How does an antibody get a grip on helices where acidic and basic side chains lie interspersed with aromatic rings? Covering the rings can mean burying the charges beside them, and a buried charge needs a partner. That was the problem posed by our target, a phage protein from Eubacteriales. Every structure and outcome here was predicted by computer, and none was checked at the bench.

The target sequence: MNEFAKMIYEQWSKDNDDRNVYFQKGKELHEELQEILSYKLSEKVYMEFCESCLEVEENAFIDGFAYACKCISNGKIEFGGADHE

The starting antibody Fv: VH: QVQLLESGGGLVQPGRSLRLSCAASGFTLRNYEMHWVRQPPGKGLEWVSGSYQYDRTTVYADSVKGRFTISRDSAKNSLHLQMNSLRVEDTALYYCAKAEYIPSPDGDDITLKVIWGQGTMVTVSS VL: AIRMTQSPSSLSASVGDRVTITCRASQSIGEYLNWYQQKPGKAPNLLIYAADYLESGVPSRFSGSGSGTDFTLTISSLQPEDFATYYCQQNKDDAYTFGGGTKVEIK

Co-folded model of the target and the binder:
Amino acid sequence: MNEFAKMIYEQWSKDNDDRNVYFQKGKELHEELQEILSYKLSEKVYMEFCESCLEVEENAFIDGFAYACKCISNGKIEFGGADHE
Amino acid sequence: QVQLLESGGGLVQPGRSLRLSCAASGFTLRNYEMHWVRQPPGKGLEWVSGSYQYDRTTVYADSVKGRFTISRDSAKNSLHLQMNSLRVEDTALYYCAKAEYIPSPDGDDITLKVIWGQGTMVTVSS
Amino acid sequence: AIRMTQSPSSLSASVGDRVTITCRASQSIGEYLNWYQQKPGKAPNLLIYAADYLESGVPSRFSGSGSGTDFTLTISSLQPEDFATYYCQQNKDDAYTFGGGTKVEIK
Repeated sequence: MNEFAKMIYEQWSKDNDDRNVYFQKGKELHEELQEILSYKLSEKVYMEFCESCLEVEENAFIDGFAYACKCISNGKIEFGGADHE
Repeated sequence: QVQLLESGGGLVQPGRSLRLSCAASGFTLRNYEMHWVRQPPGKGLEWVSGSYQYDRTTVYADSVKGRFTISRDSAKNSLHLQMNSLRVEDTALYYCAKAEYIPSPDGDDITLKVIWGQGTMVTVSS
Repeated sequence: AIRMTQSPSSLSASVGDRVTITCRASQSIGEYLNWYQQKPGKAPNLLIYAADYLESGVPSRFSGSGSGTDFTLTISSLQPEDFATYYCQQNKDDAYTFGGGTKVEIK
């Protein structure tokens, strides 16, 4: 499940790389950091923030995928299987 | 090995359109700042457009705003520049460039690395 | 957009000379200034970033200074391989504007 979900996440991420609406607050943060921090600290903090956002995105996607699969299984609906209630 | 390979240049008449491509290898395009920079023959560098990671901000030089569109194709791992309503002054060698911030070994600093392609020539002439 | 004014537009110098190139931004850009070197027929190469940090492999005769609006690139002792065109570039905002360039020629 976990490795399959990662494969789906990677393909979904490639297919939906224009999801910038989810990152408007991050861009506002970058602009604020540039005004109050040194160059190197501002860019380091922002880079680490972006990496953290990617980690959260991937983990949330994988957990959500697994949760949806559990809900489908518990609802006794099979996609391509023979299991019946 | 990180590489950028531009293509799609050529000779076109004013008012026509051209689509440039920049194929990226050795890295995933999605994760980096990407830019188009042009250089008219015998003249200086002119930044044309940028596309930024995560916030998907696209920015254009005033001279091309409304006529050029930068975009990414994640399936092909490529950057594109759609150039409409071309003018003689758009004649230039067009470079694709990748900008990346890398942490320094001591962890307190970052370094900037910029990788350029070889360029693709666009000539706008009657 | 932030405008970058670079001077001189060209200069002639001899091997061993100290060369100074200046760049001025139309508004404060902090330390967000890069310097590039370009030789004929080649793509530009980054020399200096963050106003005064040398890129890996760049000789120590190159140095950068400045902050805010006024910036300087210095070559302490010009070598034959340094005859090239030099560009400053701001990267404070999303529009990464270049200066007009300085062509350094052999006298």

I number residues sequentially along each chain, calling the antibody's heavy or light; all others belong to the target. The starting Fv could not be placed on the target with confidence.

## Step 1: Heavy 108

We began with heavy D108Y, which, if tested, would be expected to come out behind the running best, then still the starting design. It exchanged a CDR-H3 acid for an aromatic ring. Neither version had a dependable pose, so contacts offered no explanation, and Asp108 stayed.

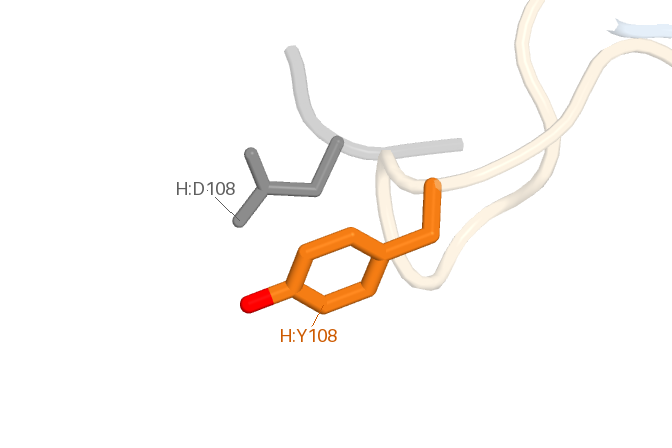
Heavy D108Y, with the old binder laid onto the new pose and no target residue near enough to draw; close-ups show old side chains in gray, new ones in orange and target residues in blue. Here and below, any dashes link polar atoms that lie close in one sampled model; only those that persist from model to model count as bonds in the text.

## Step 2: Light 30

With light G30V, the predicted interaction gained strength over the running best. A credible pose now emerged, although the new valine in CDR-L1 only grazed Gln34 and Glu35. Replacing a flexible glycine may have steadied the loop, since so little contact hardly explained the gain. Val30 was carried forward.

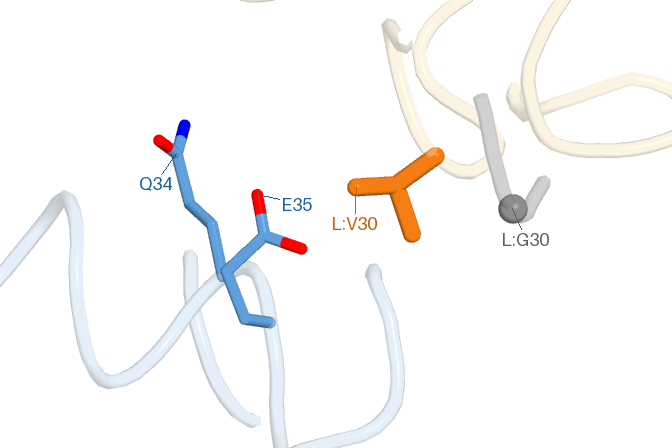
Light G30V with target Gln34 and Glu35.

## Step 3: Heavy 55 and 58, light 32

Heavy D55Y, heavy T58L and light Y32M together appeared to compromise predicted binding severely. In CDR-H2, heavy Asp55 had rested against Phe23 and Tyr46, with a salt bridge to Lys27 and a hydrogen bond to Tyr46, while heavy Thr58 had hydrogen-bonded to Asp18. Light Tyr32 had lain against Gln34, Tyr39 and Glu43, hydrogen-bonding to the last. The variant had no reliable pose. With three polar side chains changed at once, none could be singled out, and all were retained in their earlier form.

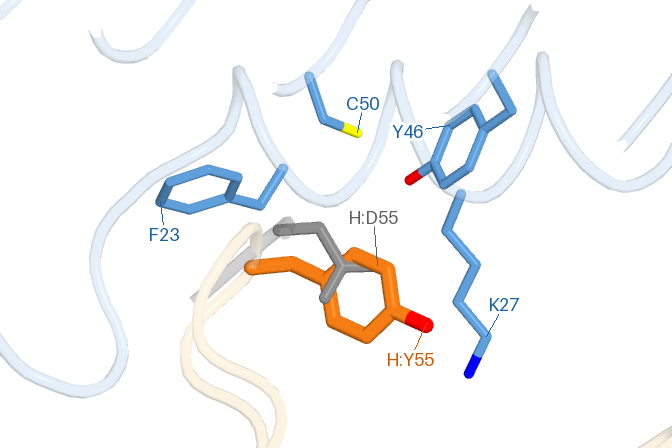
Heavy D55Y with target Phe23, Lys27, Tyr46 and Cys50.

## Step 4: Heavy 55, 56 and 109

The heavy mutations D55E, R56Y and D109Q sharply compromised modelled affinity. Besides lengthening heavy Asp55, they replaced heavy Arg56, which had leaned on Arg19, Phe23 and Leu54 and made backbone-to-backbone hydrogen bonds with Arg19 and Asn20. They also neutralized heavy Asp109, the salt-bridge partner of Lys40. Removing the like charge beside Arg19 might have looked attractive, but the pose became uncertain, and the trio was dropped.

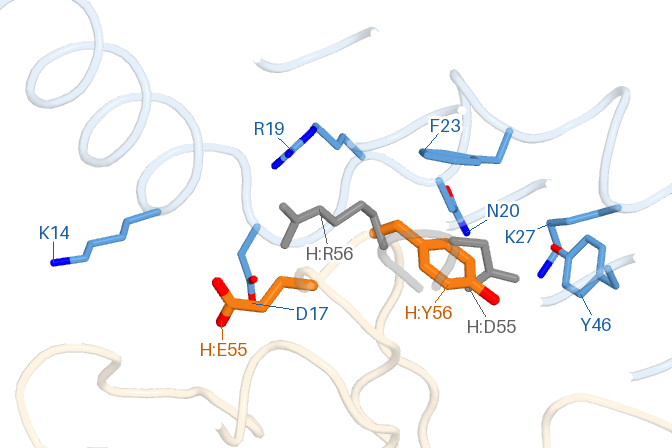
Heavy R56Y and D55E, with the variant laid onto the earlier design's pose, beside target Lys14, Asp17, Arg19, Asn20, Phe23, Lys27 and Tyr46.

## Step 5: Heavy 54

The calculation placed heavy Y54R far above the running best. The CDR-H2 tyrosine had sat against Met47 and Cys50. Arginine lay along Tyr46 and Cys50 and formed a salt bridge with Glu43, so it plausibly suited a patch that wanted both a hydrocarbon stem and a positive tip. Heavy Thr57 also settled against Asn20 and Lys27, and light Glu31 gained a hydrogen bond to the Tyr39 backbone, although heavy Ile110 left Lys40. We kept Arg54.

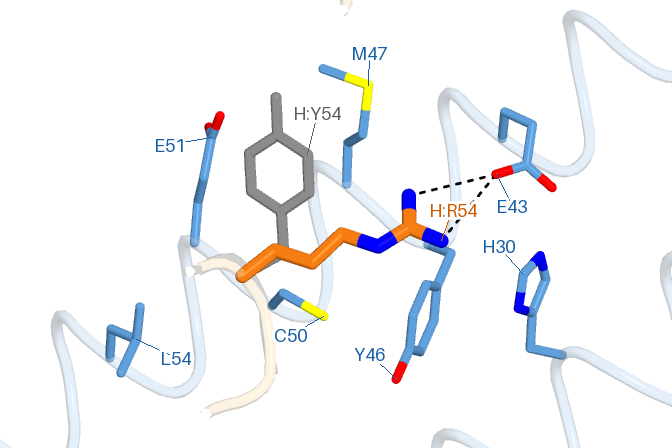
Heavy Y54R with target His30, Glu43, Tyr46, Met47, Cys50, Glu51 and Leu54.

## Step 6: Heavy 103, light 91 and 92

We set heavy P103D, light N91D and light K92Y against the running best, and their predicted binding was essentially indistinguishable. In CDR-H3, heavy Pro103 had just brushed Met47; aspartate paired with Lys44 but also approached the like charge of Glu48. In CDR-L3, light 91 hardly reached Tyr39 either way. Light Tyr92 preserved the lysine's packing and backbone hydrogen bond with Gln34, but exchanged the Glu35 salt bridge for a hydrogen bond. Gains and losses may have cancelled, and the set was not adopted.

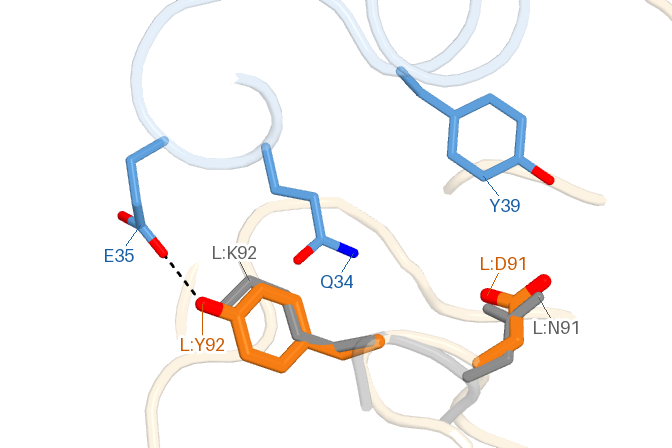
Light K92Y and N91D with target Gln34, Glu35 and Tyr39.

## Step 7: Heavy 55

If tested, heavy D55T would be expected to finish far behind the running best. Threonine still touched Phe23 and Tyr46, but lost all contact with Lys27 and the hydrogen bond to Tyr46. Next door, heavy Arg54 moved from Glu43 and Tyr46 to Met47, and heavy Arg56 lost a salt bridge to Asp17. This suggested that Asp55, which stayed, helped position its neighbours.

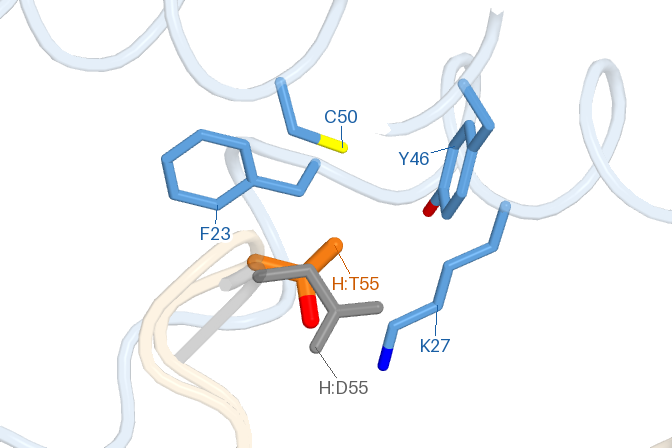
Heavy D55T with target Phe23, Lys27, Tyr46 and Cys50.

## Step 8: Heavy 57

The heavy T57S variant lost predicted strength against the running best. In CDR-H2, threonine had contacted Asn20 and Lys27 and hydrogen-bonded to the lysine, whereas serine retained only Asn20. Light Glu31 also let go of Tyr39, and light Lys92 stopped packing against Gln34. The missing methyl may have helped aim the hydroxyl, so Thr57 remained.

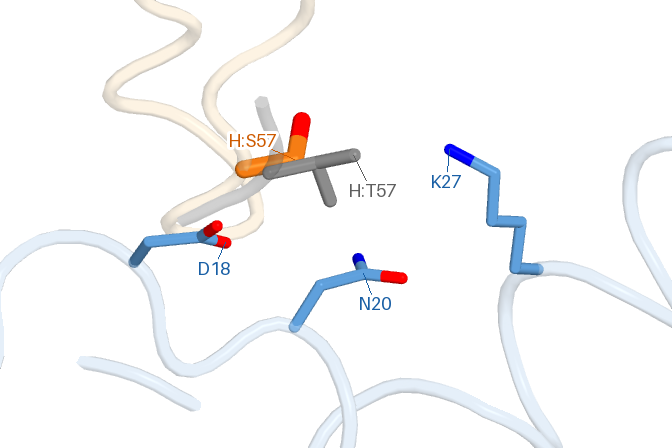
Heavy T57S with target Asp18, Asn20 and Lys27.

## Step 9: Light 92

Light K92S appeared, in the model, to compromise binding. Lysine had lain along Gln34, hydrogen-bonded to it through the backbone and paired with Glu35. Serine merely skimmed Gln34, and light Glu31 again lost Tyr39. Since tyrosine had preserved contact with both Gln34 and Glu35, reach may have mattered here as well as charge. We stayed with lysine.

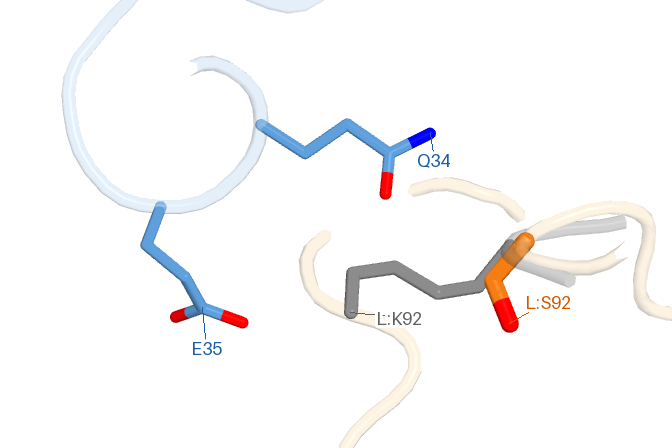
Light K92S with target Gln34 and Glu35.

## Step 10: Heavy 30, light 32 and 50

Together, heavy R30K, light Y32S and light A50D greatly compromised computed affinity. In CDR-H1, heavy Arg30 had bonded to Ser13 and Asp17, close to the like charge of Arg19; lysine paired with Glu10 instead. Light Ser32 kept Tyr39 but gave up Gln34 and Glu43. In CDR-L2, light Asp50 added Lys40 to alanine's contact with Tyr39, while heavy Asp109 lost its own salt bridge to Lys40. Heavy Thr57 and light Glu31 shed contacts too. The blame could not be divided, and all three were discarded.

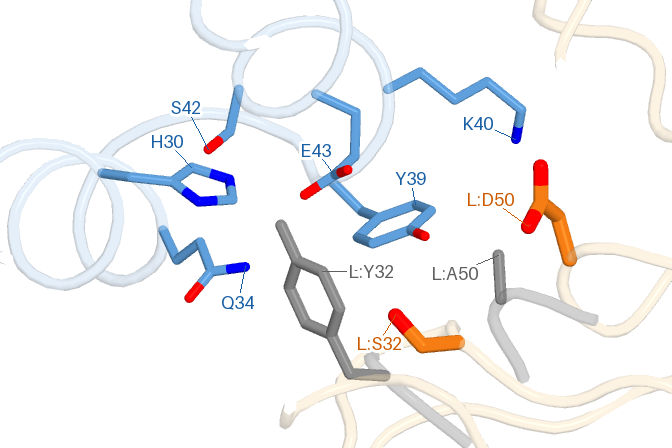
Light Y32S and A50D with target His30, Gln34, Tyr39, Lys40, Ser42 and Glu43.

## Step 11: Heavy 103, light 91 and 94

The prediction put heavy P103D, light N91D and light D94E above the running best. Heavy Asp103 again paired with Lys44 near Glu48, and now also rested on Met47. Light Asp91 remained at the fringe of Tyr39, and light Glu94, in CDR-L3, maintained aspartate's salt bridge to Lys27. Heavy Ile110 gained a backbone hydrogen bond to Lys40, while light Lys92 lost its own to Gln34. Compared with step 6, either retaining light Lys92 or lengthening light 94 could have made the difference. All three mutations went forward.

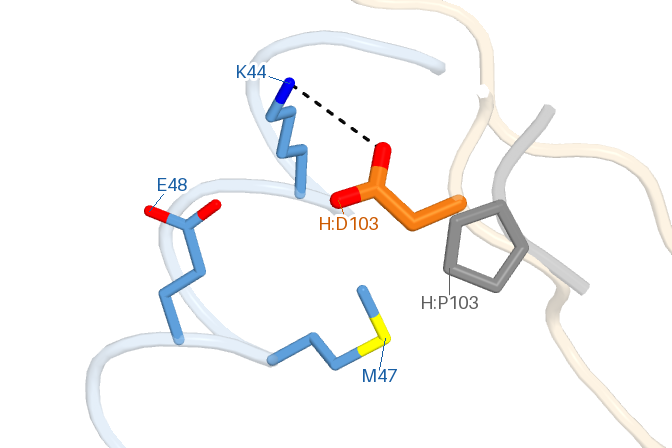
Heavy P103D with target Lys44, Met47 and Glu48.

## Step 12: Heavy 55

Set against the running best, heavy D55L showed far inferior predicted binding. Aspartate at this stage touched Phe23, Lys27 and Tyr46 and hydrogen-bonded to Tyr46. Leucine kept both rings and reached Cys50, but lost Lys27 and the hydrogen bond. Heavy Thr57 lost its bond to Lys27, and heavy Thr58 its packing against Asp18. New hydrogen bonds from light Tyr32 and Lys92 did not compensate. Despite its aromatic surroundings, the position seemed to need a suitably placed acceptor, and Asp55 stayed.

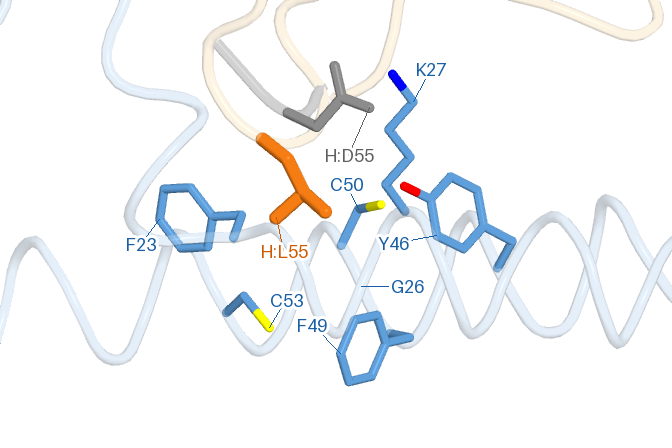
Heavy D55L with target Phe23, Gly26, Lys27, Tyr46, Phe49, Cys50 and Cys53.

## Step 13: Light 32

In a test, light Y32F would be expected to trail the running best. Without the hydroxyl, the ring still met Gln34 and Tyr39 but lost Glu43 and its hydrogen bond. Elsewhere, heavy Tyr101 gained Met47 and light Lys92 regained its backbone bond, but heavy Arg56, Asp103 and Gly107 each lost a contact. The hydroxyl probably helped anchor this ring, and we kept tyrosine.

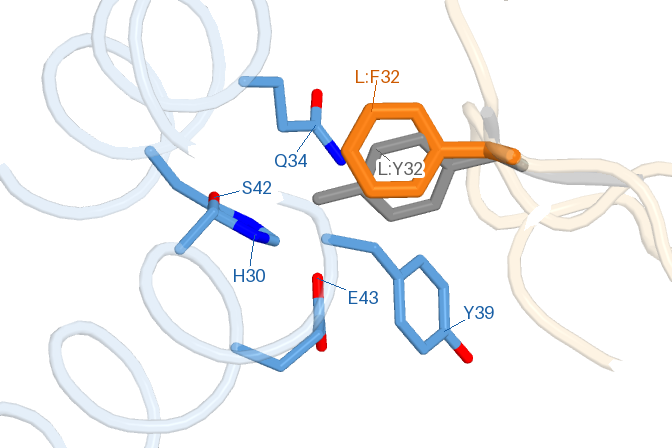
Light Y32F with target His30, Gln34, Tyr39, Ser42 and Glu43.

## Step 14: Light 30

The light V30L variant roughly kept the predicted strength of the running best. Leucine pressed against Gln34 and Glu35, which valine had only grazed. Light Tyr32 added hydrogen bonds to Gln34 and Ser42, and heavy Ile110 replaced heavy Asp103 against Met47, but light Lys92 lost its Glu35 salt bridge. Extra contact brought no clear benefit, consistent with either residue simply steadying the loop. Val30 stayed.

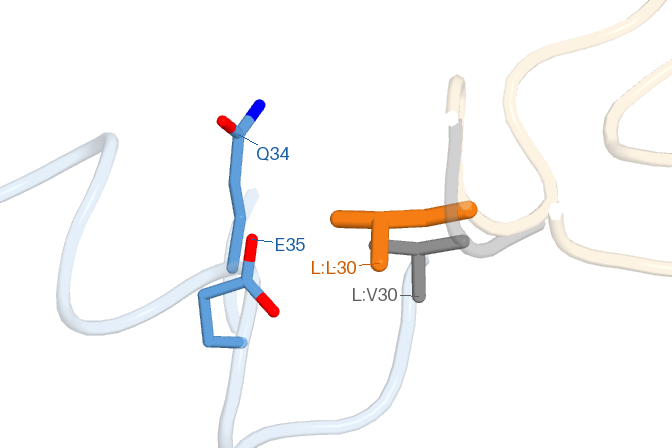
Light V30L with target Gln34 and Glu35.

## Step 15: Heavy 111

Heavy T111N appeared to be neutral for modelled binding. The CDR-H3 threonine had scarcely met Lys40, and asparagine hydrogen-bonded to it. However, heavy Ile110 lost its backbone bond to the same residue, and heavy Asp103 left Met47. It looked like one bond traded for another, and Thr111 remained.

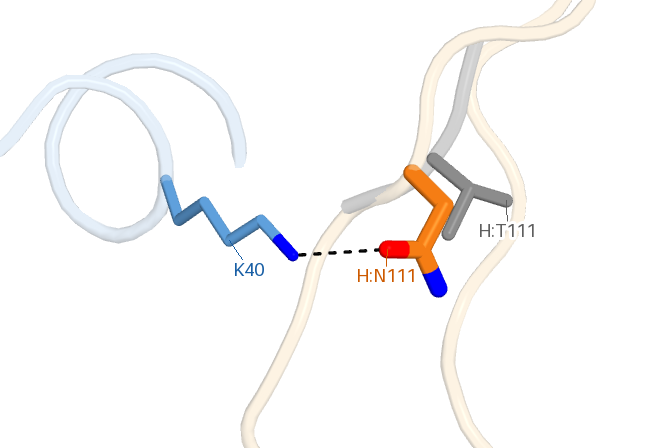
Heavy T111N with target Lys40.

## Step 16: Heavy 55

The heavy D55T mutation, on this newer background, compromised predicted affinity, though less severely than in step 7. Threonine touched Phe23 and Lys27 but lost Tyr46 and its hydrogen bond. Once more, heavy Arg54 lost both Glu43 and Tyr46, and new packing between light Glu94 and Lys27 did not make up for it. The repeat strengthened the inference that Asp55 supported its neighbour, and it was retained.

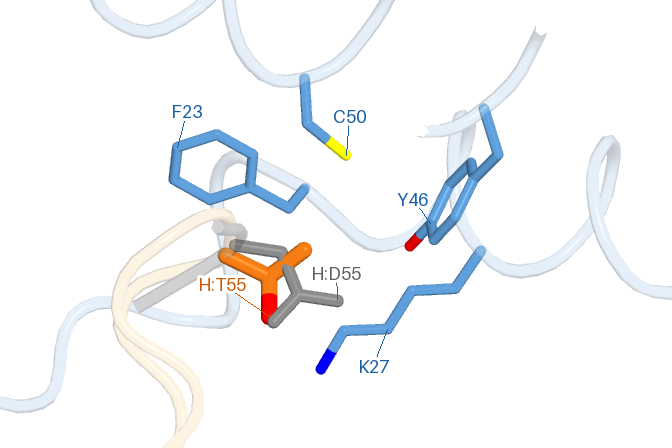
Heavy D55T with target Phe23, Lys27, Tyr46 and Cys50.

## What the target asked for

The overall best was the design from step 11, carrying heavy Y54R and P103D with light G30V, N91D and D94E. Its predicted binding was far better than that of the start, with a moderately confident interface.

Its sequence: VH: QVQLLESGGGLVQPGRSLRLSCAASGFTLRNYEMHWVRQPPGKGLEWVSGSYQRDRTTVYADSVKGRFTISRDSAKNSLHLQMNSLRVEDTALYYCAKAEYIDSPDGDDITLKVIWGQGTMVTVSS VL: AIRMTQSPSSLSASVGDRVTITCRASQSIVEYLNWYQQKPGKAPNLLIYAADYLESGVPSRFSGSGSGTDFTLTISSLQPEDFATYYCQQDKDEAYTFGGGTKVEIK

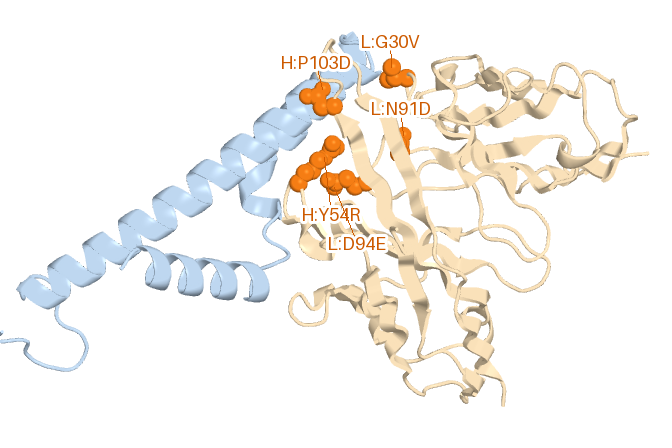
The whole final complex, with the target in pale blue, the binder in pale orange and side chains that differ from the start as orange spheres.

Above all, the predictions favored a precise polar arrangement in CDR-H2: a long, positive side chain at heavy 54 to cross Tyr46 and reach Glu43, aspartate at heavy 55 to hydrogen-bond with Tyr46, and threonine at heavy 57 for Lys27. Heavy Arg56 and Thr58 held the Asp18 to Asn20 stretch, though neither was varied alone.

On the light chain, they favored valine or leucine over glycine at 30, a ring with a hydroxyl for Glu43 at 32, and a long side chain at 92 for Gln34 and Glu35. Acids at heavy 103, heavy 109 and light 94 faced Lys44, Lys40 and Lys27 respectively, although their individual worth was never isolated.

The predictions argued against replacing heavy Asp55, even with a hydrophobic residue that fitted among the rings, and against trimming heavy Thr57, light Tyr32 or light Lys92. They also warned against prizing a new contact in isolation, because on this surface it often came at the expense of an existing one.